The target is a bacterial phytanoyl-CoA dioxygenase.

Target sequence: MVRLPYYGGPPFRDAIDTAVLHAAFDQIVGQGRWRPRRDVGTFPVRFPHPDDPGDDGWHVDLSFPGEASNPNETQDFSAWRVNITSRGRALLLLFLFSDVGDDDAPTRIRVGSHLPMARYLAPAGDAGRAHMMLEQMGSDCPVALATGAAGTVYLCHPFLVHAAQKHRGTRPRFLAQPPLHLAEPYRLERSEGDYSPVEVAIRLALGRI

Starting binder sequence: SVLAEKPKPDVALDVRDRDDGKLRRYEFAYADRPDGSVEVRVTIIDDDGEEVLDLDLDEFRDFLKRLARN

The predicted pose of the binder on its target:
């Protein structure tokens, strides 16, 4: 697998910074509640390979540094965490920059796994949890494959359990998976009741609907 | 060339080269060879024109590794 750094320019800015995506972010996260991105970050290029990859474990992405995080080690995520308000991540985004069929190593997604994940995170409060390699989380959920034509974007709940897989196809896969960043943490209690769909899903999981 | 038949690349990247500061567009188009292997046509576009390379997957992997160092 080859990881490309993102370098800004019209094709990538056009992918992340469209009016259609901004409208979707406003609908799903809330107007004024997310931070615009100018790039898609770095992205792996996965080549066809006969062996299993080392990165195919079921997980949720870490989103904020815990107290044990060393700020001088900017590439060390070992103390990073996830919490019930999804600090640091509004959405998981999957950008398909190449056509991705069933054999082209599509991301595997446990559909509905954000609900048991919310229940798992709730007791830990704002401090959250580390070690988000979660083989059993949502293991009874159906699995969907993030396939599509080049230009497809998946907008995923930040608590969805997902995994990479082996590339059984013939053509290298170009995928970017940046976080959409929050302007403010999600809230489980709002006096005006103006919950975003992401917040509604968390509240539903916790019996607060 | 005929605009109605201009091939769409399978992947397109814009990269600012650290060595000279130029913005380059890289277009990758996959093609099947008669022996069943895959080749990649790499088109590199800047203000001065374009360059075309035809690479097998091993050469393409090495090309992307060099591009990633940039």
């Amino acid at each position: 697998m080859v990881r490309l750094p993102y370098y800004g320019g019209p094709p990538f800015r056009d992918a992340i910074d469209t009016a259609v995506l901004h409208a979707a972010f406003d609908q799903i996260v809330g107007q004024g509640r997310w931070r615009p991105r100018r790039d898609v970050g770095t992205f792996p290029v996965r080549f066809p390979h006969p062996d299993d990859p080392g990165d195919d474990g079921w997980h949720v992405d870490l989103s904020f540094p815990g107290e044990a995080s060393n700020p001088n080690e900017t590439q060390d995520f070992s103390a990073w965490r996830v919490n019930i308000t999804s600090r640091g991540r509004a959405l998981l985004l999957l950008f398909l920059f190449s056509d991705v069929g069933d054999d082209d190593a599509p991301t595997r997604i446990r559909v509905g796994s954000h609900l048991p994940m919310a229940r798992y995170l709730a007791p830990a409060g704002d401090a959250g949890r580390a070690h988000m390699m979660l083989e059993q989380m949502g293991s009874d959920c159906p699995v969907a494959l993030a396939t599509g034509a080049a230009g497809t974007v998946y907008l995923c709940h930040p608590f969805l359990v997902h995994a990479a897989q082996k590339h059984r196809g013939t053509r290298p896969r170009f995928l970017a998976q940046p976080p959409l960043h929050l302007a403010e943490p999600y809230r489980l209690e709002r006096s005006e009741g103006d919950y975003s769909p992401v917040e509604v899903a968390i509240r539903l999981a916790l019996g607060r609907i | 060339s005929v605009l109605a038949e201009k091939p769409k690349p399978d992947v397109a990247l814009d990269v600012r080269d650290r060595d000279d500061g130029k913005l380059r567009r890289y277009e990758f188009a996959y093609a099947d060879r008669p022996d069943g292997s895959v080749e990649v046509r790499v088109t590199i576009i800047d203000d001065d024109g374009e360059e075309v390379l035809d690479l097998d997957l091993d050469e393409f992997r090495d090309f992307l590794k060099r591009l990633a160092r940039n």

All structures and outcomes described here are computed, and none has been measured.

## Step 1: Phe28 and Leu64

With tyrosine in place of Phe28 and glutamine in place of Leu64, the binder is predicted to be far weaker than the starting design, which remains the running best. Phe28, on the binder's second strand, rests against target Phe174, while Leu64, on its helix, meets target Val2, Leu4, Val45 and Phe47. The variant has no reliable pose. Both edits put polar groups against hydrophobic surface, a likely cost.

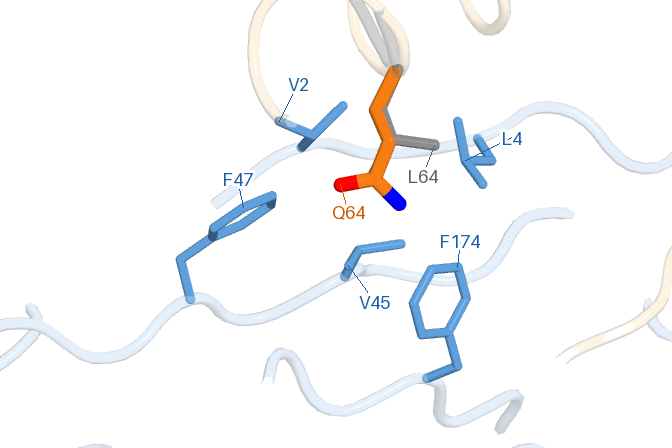
Glutamine in place of Leu64 near target Val2, Leu4, Val45 and Phe47, with the variant laid onto the earlier pose, the old side chain gray, the new one orange and target residues blue. These views use one predicted model apiece and draw its polar contacts as dashes; some don't hold up in repeat predictions, and the text doesn't count them.

## Step 2: Leu13 and Phe60

Tryptophan in place of Leu13 and methionine in place of Phe60 give a lower predicted affinity, and neither is kept. On the first strand, Leu13 touches target Phe12 and Phe43; tryptophan gives up Phe43 and reaches Leu4, Pro5 and Tyr7. Met60 retains the helix's contacts with target Phe47, Pro172 and Phe174. However, binder Phe28 leaves Phe174, and binder Tyr30 loses its hydrogen bond to the Pro172 backbone, suggesting that the reshaped side chains disturb the fit nearby.

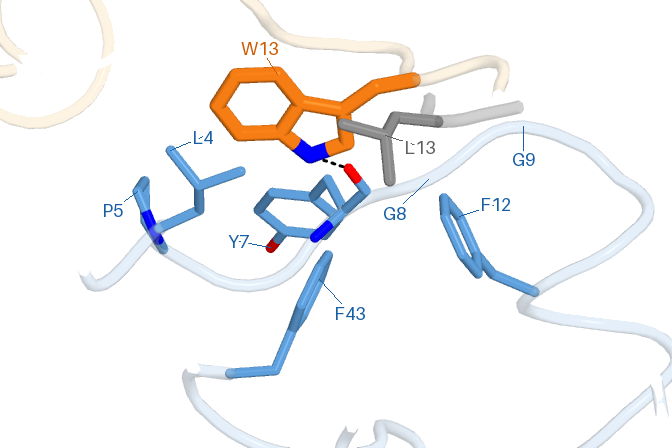
Tryptophan in place of Leu13, with target Leu4, Pro5, Tyr7, Phe12 and Phe43.

## Step 3: Arg16 and Asn70

Once glutamine is put in place of Arg16 and aspartate in place of Asn70, the binder is predicted to be neither tighter nor weaker. Neither position, on the first strand or at the chain's end, has a lasting target contact before or after, which may be why the change in charge matters little. The running best stands.

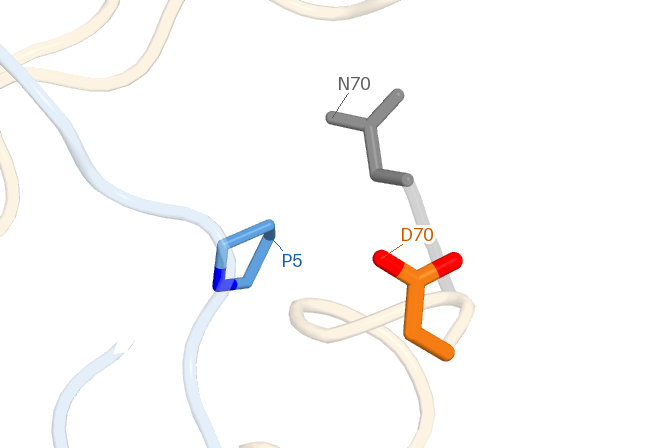
Aspartate in place of Asn70 with target Pro5, the old binder laid onto the new pose.

## Step 4: Val15 and Arg61

With leucine in place of Val15 and tyrosine in place of Arg61, the binder is expected to hold the target more tightly, and both edits enter the running best. Position 15 only grazes target Tyr7 either way. On the helix, Tyr61 keeps arginine's contact with target Phe47 and adds Val2, while binder Leu13 trades target Phe12 for Phe97. The extra hydrophobic contact may help, but neither edit can be credited alone.

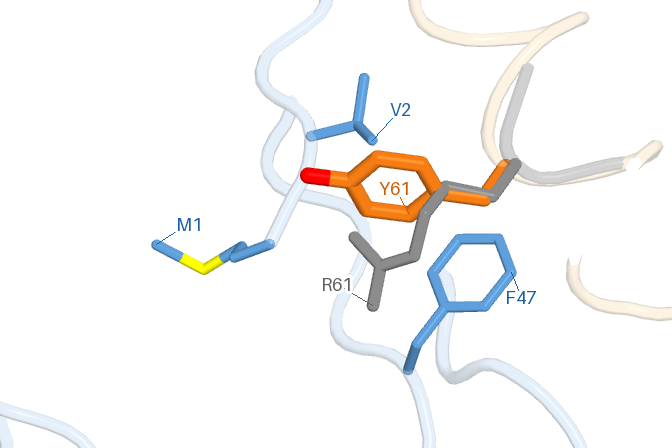
Tyrosine in place of Arg61, with target Met1, Val2 and Phe47.

## Step 5: Phe28 and Tyr30

With leucine in place of Phe28 and phenylalanine in place of Tyr30, the model has the binder binding worse, so both are dropped. Leu28 still meets target Phe174. Phe30 stays against target Arg171 and Pro172 and adds Phe174, but without a hydroxyl it cannot hydrogen-bond to the Pro172 backbone. Binder Leu13 also loses target Phe97, and Leu64 loses Phe174. The missing bond is one plausible cause, the smaller side chain at 28 another.

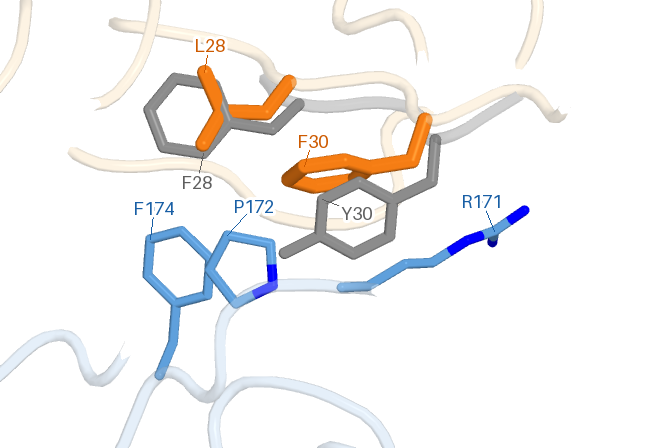
Phenylalanine in place of Tyr30 and leucine in place of Phe28, with target Arg171, Pro172 and Phe174.

## Step 6: Phe60 and Leu64

When leucine is put in place of Phe60 and phenylalanine in place of Leu64, binding should weaken sharply, and the running best is unchanged. Phe60 spans target Phe47, Pro172 and Phe174, whereas leucine reaches only Phe47. Phe64 adds target Leu4 to leucine's contacts, but the binder loses the Tyr30 hydrogen bond and Lys65's contact with target Val2. Moving the ring one turn along the helix apparently cannot make up for its absence beside Pro172.

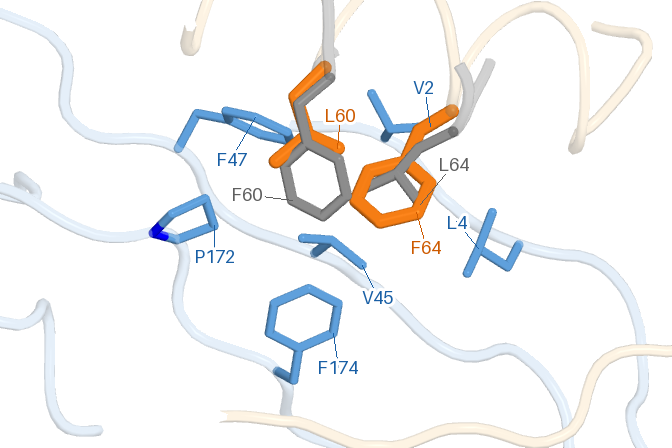
Phenylalanine in place of Leu64 and leucine in place of Phe60, with target Val2, Leu4, Val45, Phe47, Pro172 and Phe174.

## Step 7: Val11 and Leu23

The variant with isoleucine in place of Val11 and methionine in place of Leu23 is a weaker predicted binder and is set aside. Ile11 touches target Ser98 and Phe174 just as valine does, while Met23, on the second strand, gives up leucine's contact with target Pro10. Binder Val38 gains target Arg171, but Leu13 loses Phe97 and Leu64 loses Phe174. These small edits may shift the packing around Phe174.

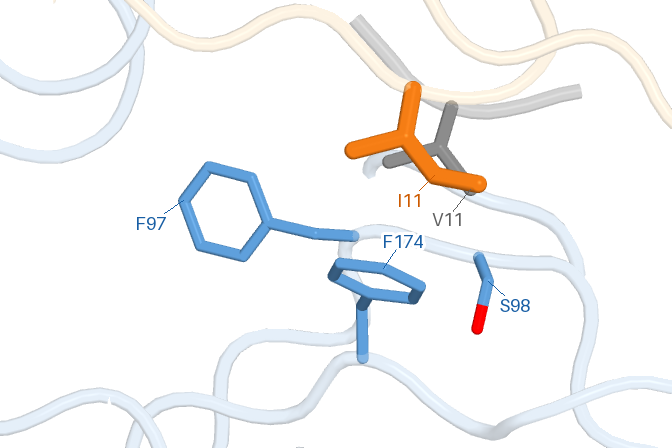
Isoleucine in place of Val11, with target Phe97, Ser98 and Phe174.

## Step 8: Asp14 and Leu67

Phenylalanine in place of Asp14 and isoleucine in place of Leu67 improve the predicted affinity, and both join the running best. Position 14 lies against target Pro11 before and after, but an aromatic ring is generally a better partner for proline than a carboxylate is. On the helix, Ile67 reaches target Leu4, where leucine has no steady contact. Binder Val38 gains target Arg171, while Leu64 loses Phe174. Either edit could contribute.

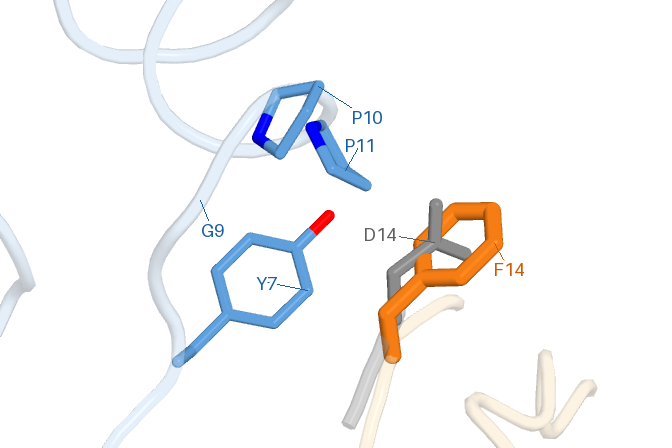
Phenylalanine in place of Asp14, with target Tyr7, Gly9, Pro10 and Pro11.

## Step 9: Asp32 and Phe60

Once leucine is put in place of Asp32 and methionine in place of Phe60, the binder becomes far weaker in the model, and the pair is discarded. Asp32, on the second strand, forms a salt bridge with target Arg171 that leucine cannot make, and Phe60 supplies the ring against target Phe47, Pro172 and Phe174. No trustworthy pose emerges. Met60 still allows one in step 2, which casts suspicion on the lost charge, although the surrounding sequence differs.

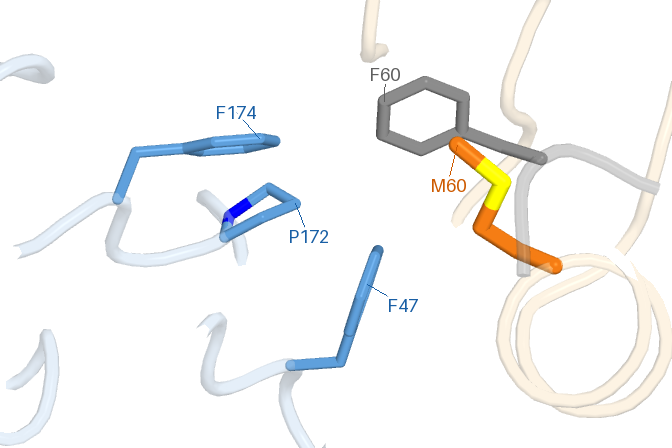
Methionine in place of Phe60, with target Phe47, Pro172 and Phe174.

## Step 10: Leu15 and Leu57

With lysine in place of Leu15 and phenylalanine in place of Leu57, the binder is expected to hold on far more loosely, so the running best stays. Leu15 now rests on target Pro5, and Leu57, on the helix, on target Pro172. The variant's placement is too uncertain to read contacts from. A charge beside Pro5 or crowding beside Pro172 could be responsible.

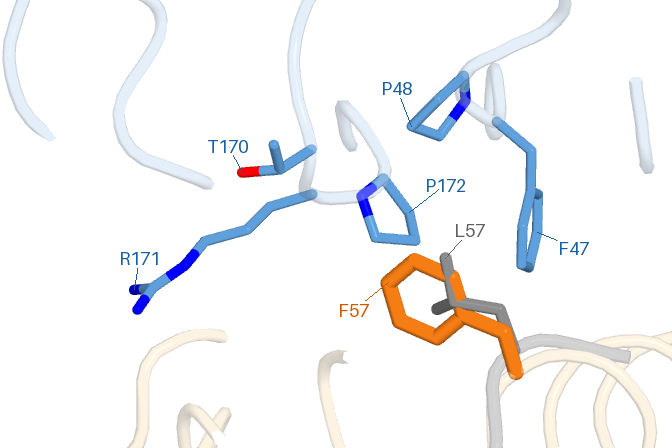
Phenylalanine in place of Leu57, with target Phe47, Pro48, Thr170, Arg171 and Pro172.

## Step 11: Leu13 and Tyr30

With isoleucine in place of Leu13 and tryptophan in place of Tyr30, the binder is predicted to bind worse, and neither edit is retained. Leu13 now reaches target Tyr7, Phe43 and Phe174; isoleucine, branched nearer the backbone, keeps only Phe43. Trp30 adds target Ser98 and Phe174 to Arg171 and Pro172, but loses the hydrogen bond to the Pro172 backbone. Its broader coverage does not appear to offset these losses.

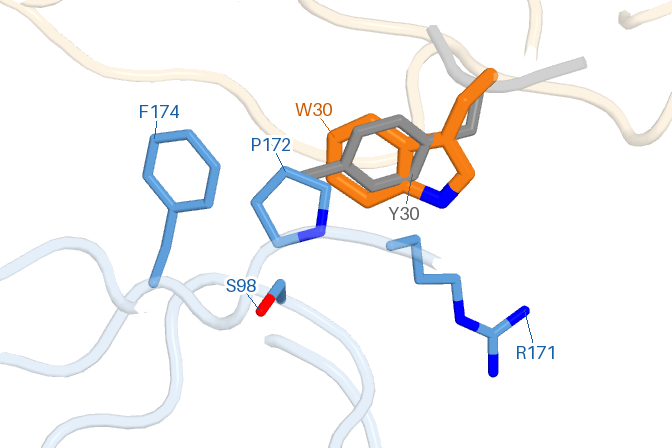
Tryptophan in place of Tyr30, with target Ser98, Arg171, Pro172 and Phe174.

## Step 12: Leu57 and Tyr61

When tyrosine is put in place of Leu57 and leucine in place of Tyr61, binding should weaken greatly, and both are rejected. In the running best, Leu57 meets target Pro172, and Tyr61 meets Val2 and Phe47. The variant has no dependable pose. As in step 10, a ring at 57 may be too bulky, though it is never tested alone.

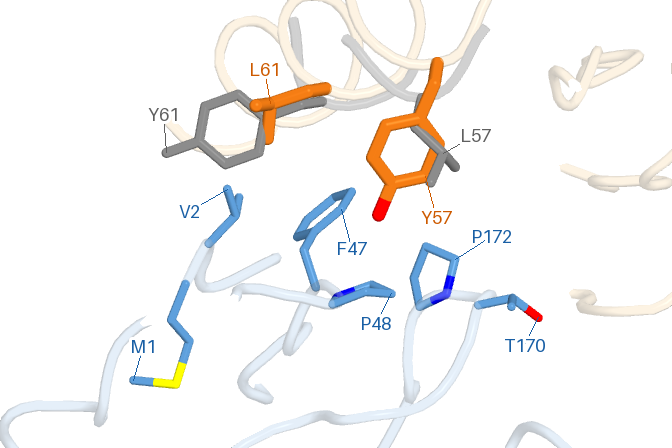
Tyrosine in place of Leu57 and leucine in place of Tyr61, with target Met1, Val2, Phe47, Pro48, Thr170 and Pro172.

## Step 13: Phe14 and Tyr30

The variant with aspartate in place of Phe14 and tryptophan in place of Tyr30 is a far weaker predicted binder and goes no further. Asp14 touches target Tyr7 instead of Pro11, and Trp30 again spreads out while losing the backbone hydrogen bond. Binder Val11 loses target Ser98, and Leu13 loses Phe174. The drop exceeds that with Trp30 in step 11, which is consistent with Phe14 being useful without proving it.

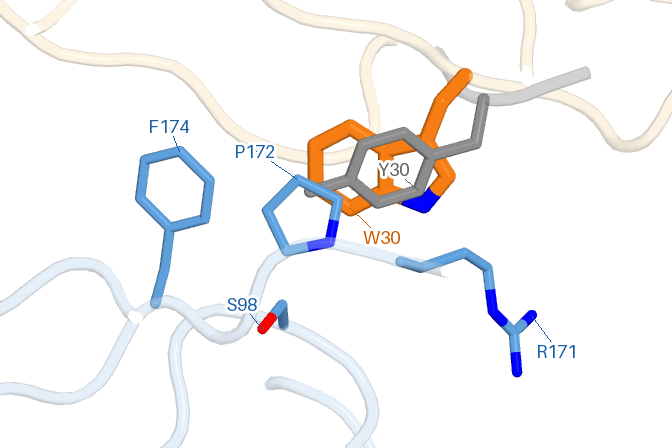
Tryptophan in place of Tyr30, with target Ser98, Arg171, Pro172 and Phe174.

## Step 14: Leu13 and Lys65

Glutamate in place of Leu13 and leucine in place of Lys65 severely compromise the predicted affinity, leaving the running best as it is. Leu13 sits among target Tyr7, Phe43 and Phe174, and Lys65, on the helix, leans on target Val2. The model cannot place the variant with confidence. Burying a carboxylate among aromatic rings seems the likelier problem.

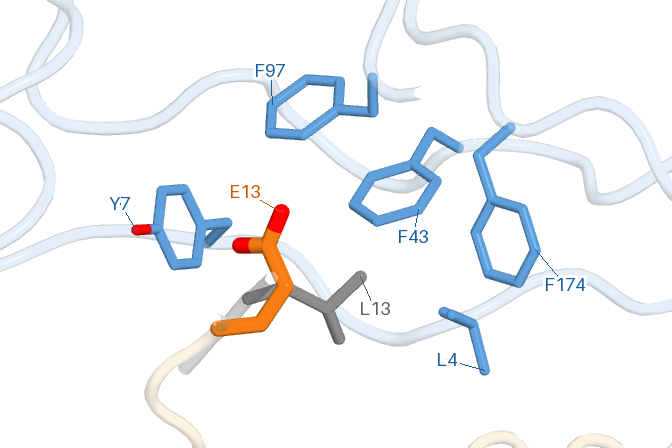
Glutamate in place of Leu13 near target Leu4, Tyr7, Phe43, Phe97 and Phe174, with the variant laid onto the earlier pose.

## Step 15: Asp10 and Leu57

Once glutamate is put in place of Asp10 and isoleucine in place of Leu57, the modelled binder becomes far weaker, and neither is carried forward. Glu10, like aspartate, lies near the negative charge of target Asp99, but it also forms a salt bridge with Arg171. Ile57 keeps target Pro172 and adds Phe47. These apparent gains do not explain the result.

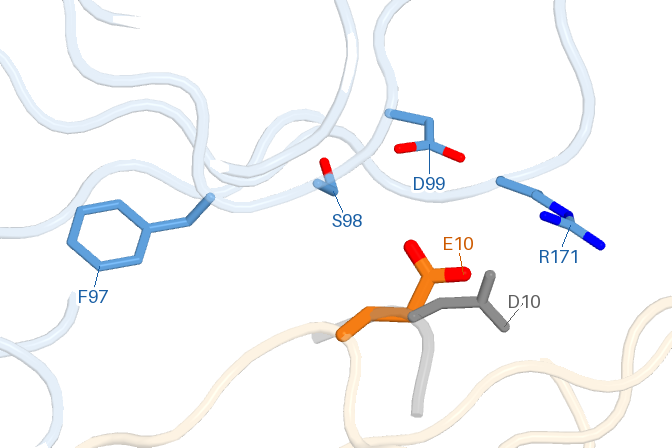
Glutamate in place of Asp10, with target Phe97, Ser98, Asp99 and Arg171.

## Step 16: Leu13 and Phe60

With serine in place of Leu13 and valine in place of Phe60, the binder is expected to grip far more loosely, and the running best holds. No convincing pose is found. The original side chains both touch target Phe174, with Leu13 also against Tyr7 and Phe43 and Phe60 against Phe47 and Pro172. Shrinking both probably leaves much of this hydrophobic surface unfilled.

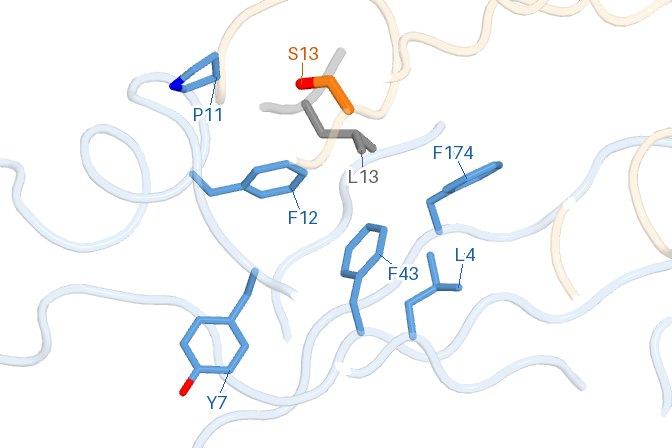
Serine in place of Leu13, with target Leu4, Tyr7, Pro11, Phe12, Phe43 and Phe174.

## Step 17: Tyr26 and Tyr61

With histidine in place of Tyr26 and arginine in place of Tyr61, the binder is predicted to bind better, and this becomes the running best. Position 26, on the second strand, has no steady target contact either way. Arg61, the starting residue, keeps target Phe47 and releases Val2, so tyrosine there is not essential. Elsewhere, the backbone of binder Phe14 gains a hydrogen bond to target Tyr7, Leu23 gains Pro11 and Leu57 gains Pro48, while binder Ile67 and Ala68 leave Leu4. The benefit may come from a small reseating of the binder.

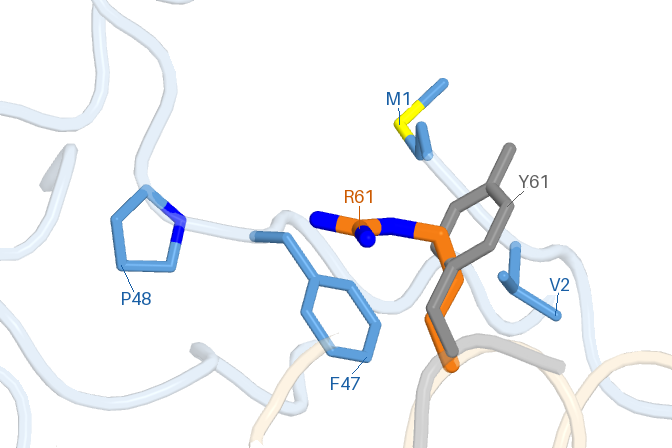
Arginine in place of Tyr61, with target Met1, Val2, Phe47 and Pro48.

## Step 18: Asp10 and Asp32

When serine is put in place of Asp10 and tyrosine in place of Asp32, binding should weaken sharply, so neither is adopted. The variant has no reliable pose. Serine removes a charge near target Asp99, which might be expected to help, but tyrosine cannot form the salt bridge with target Arg171. Together with step 9, this suggests that Asp32 matters.

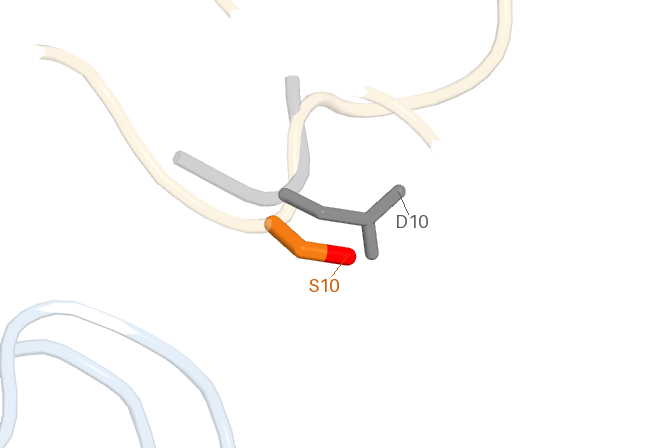
Serine in place of Asp10, with no target residue close enough to be drawn.

## What this target wants

The best design overall comes from step 17 and is predicted to bind far better than the start, with a confidently modelled interface. It carries phenylalanine in place of Asp14, leucine in place of Val15, histidine in place of Tyr26 and isoleucine in place of Leu67.

Final binder sequence: SVLAEKPKPDVALFLRDRDDGKLRRHEFAYADRPDGSVEVRVTIIDDDGEEVLDLDLDEFRDFLKRIARN

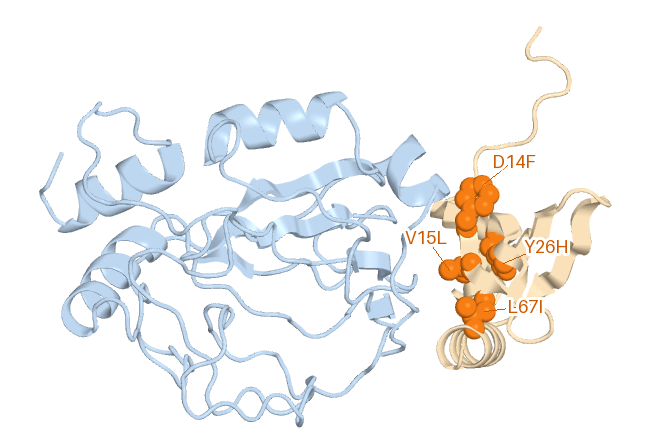
The whole final complex, with the target pale blue, the binder pale orange and the side chains that differ from the start as orange spheres.

The predictions favor a closely fitted hydrophobic surface around target Phe174 and Phe47, formed by binder Val11, Leu13, Phe28, Phe60 and Leu64. Phe60 bridges both rings and target Pro172, and Leu13 reaches into the aromatic cluster of target Tyr7, Phe43 and Phe97. Alongside, they favor leucine at binder position 57 against target Pro48 and Pro172, and a ring at 14 against target Tyr7 and Pro11. The preferred polar anchors are binder Tyr30, hydrogen-bonded to the Pro172 backbone, and Asp32, paired with target Arg171.

The predictions disfavor polar side chains at binder positions 13 and 64, smaller ones at 60, rings at 57, and replacement of either anchor. Even similar hydrophobic residues fare poorly at 13 and 57, while 16 and 70 appear tolerant. Since every step pairs two edits, these preferences for individual positions remain inferences.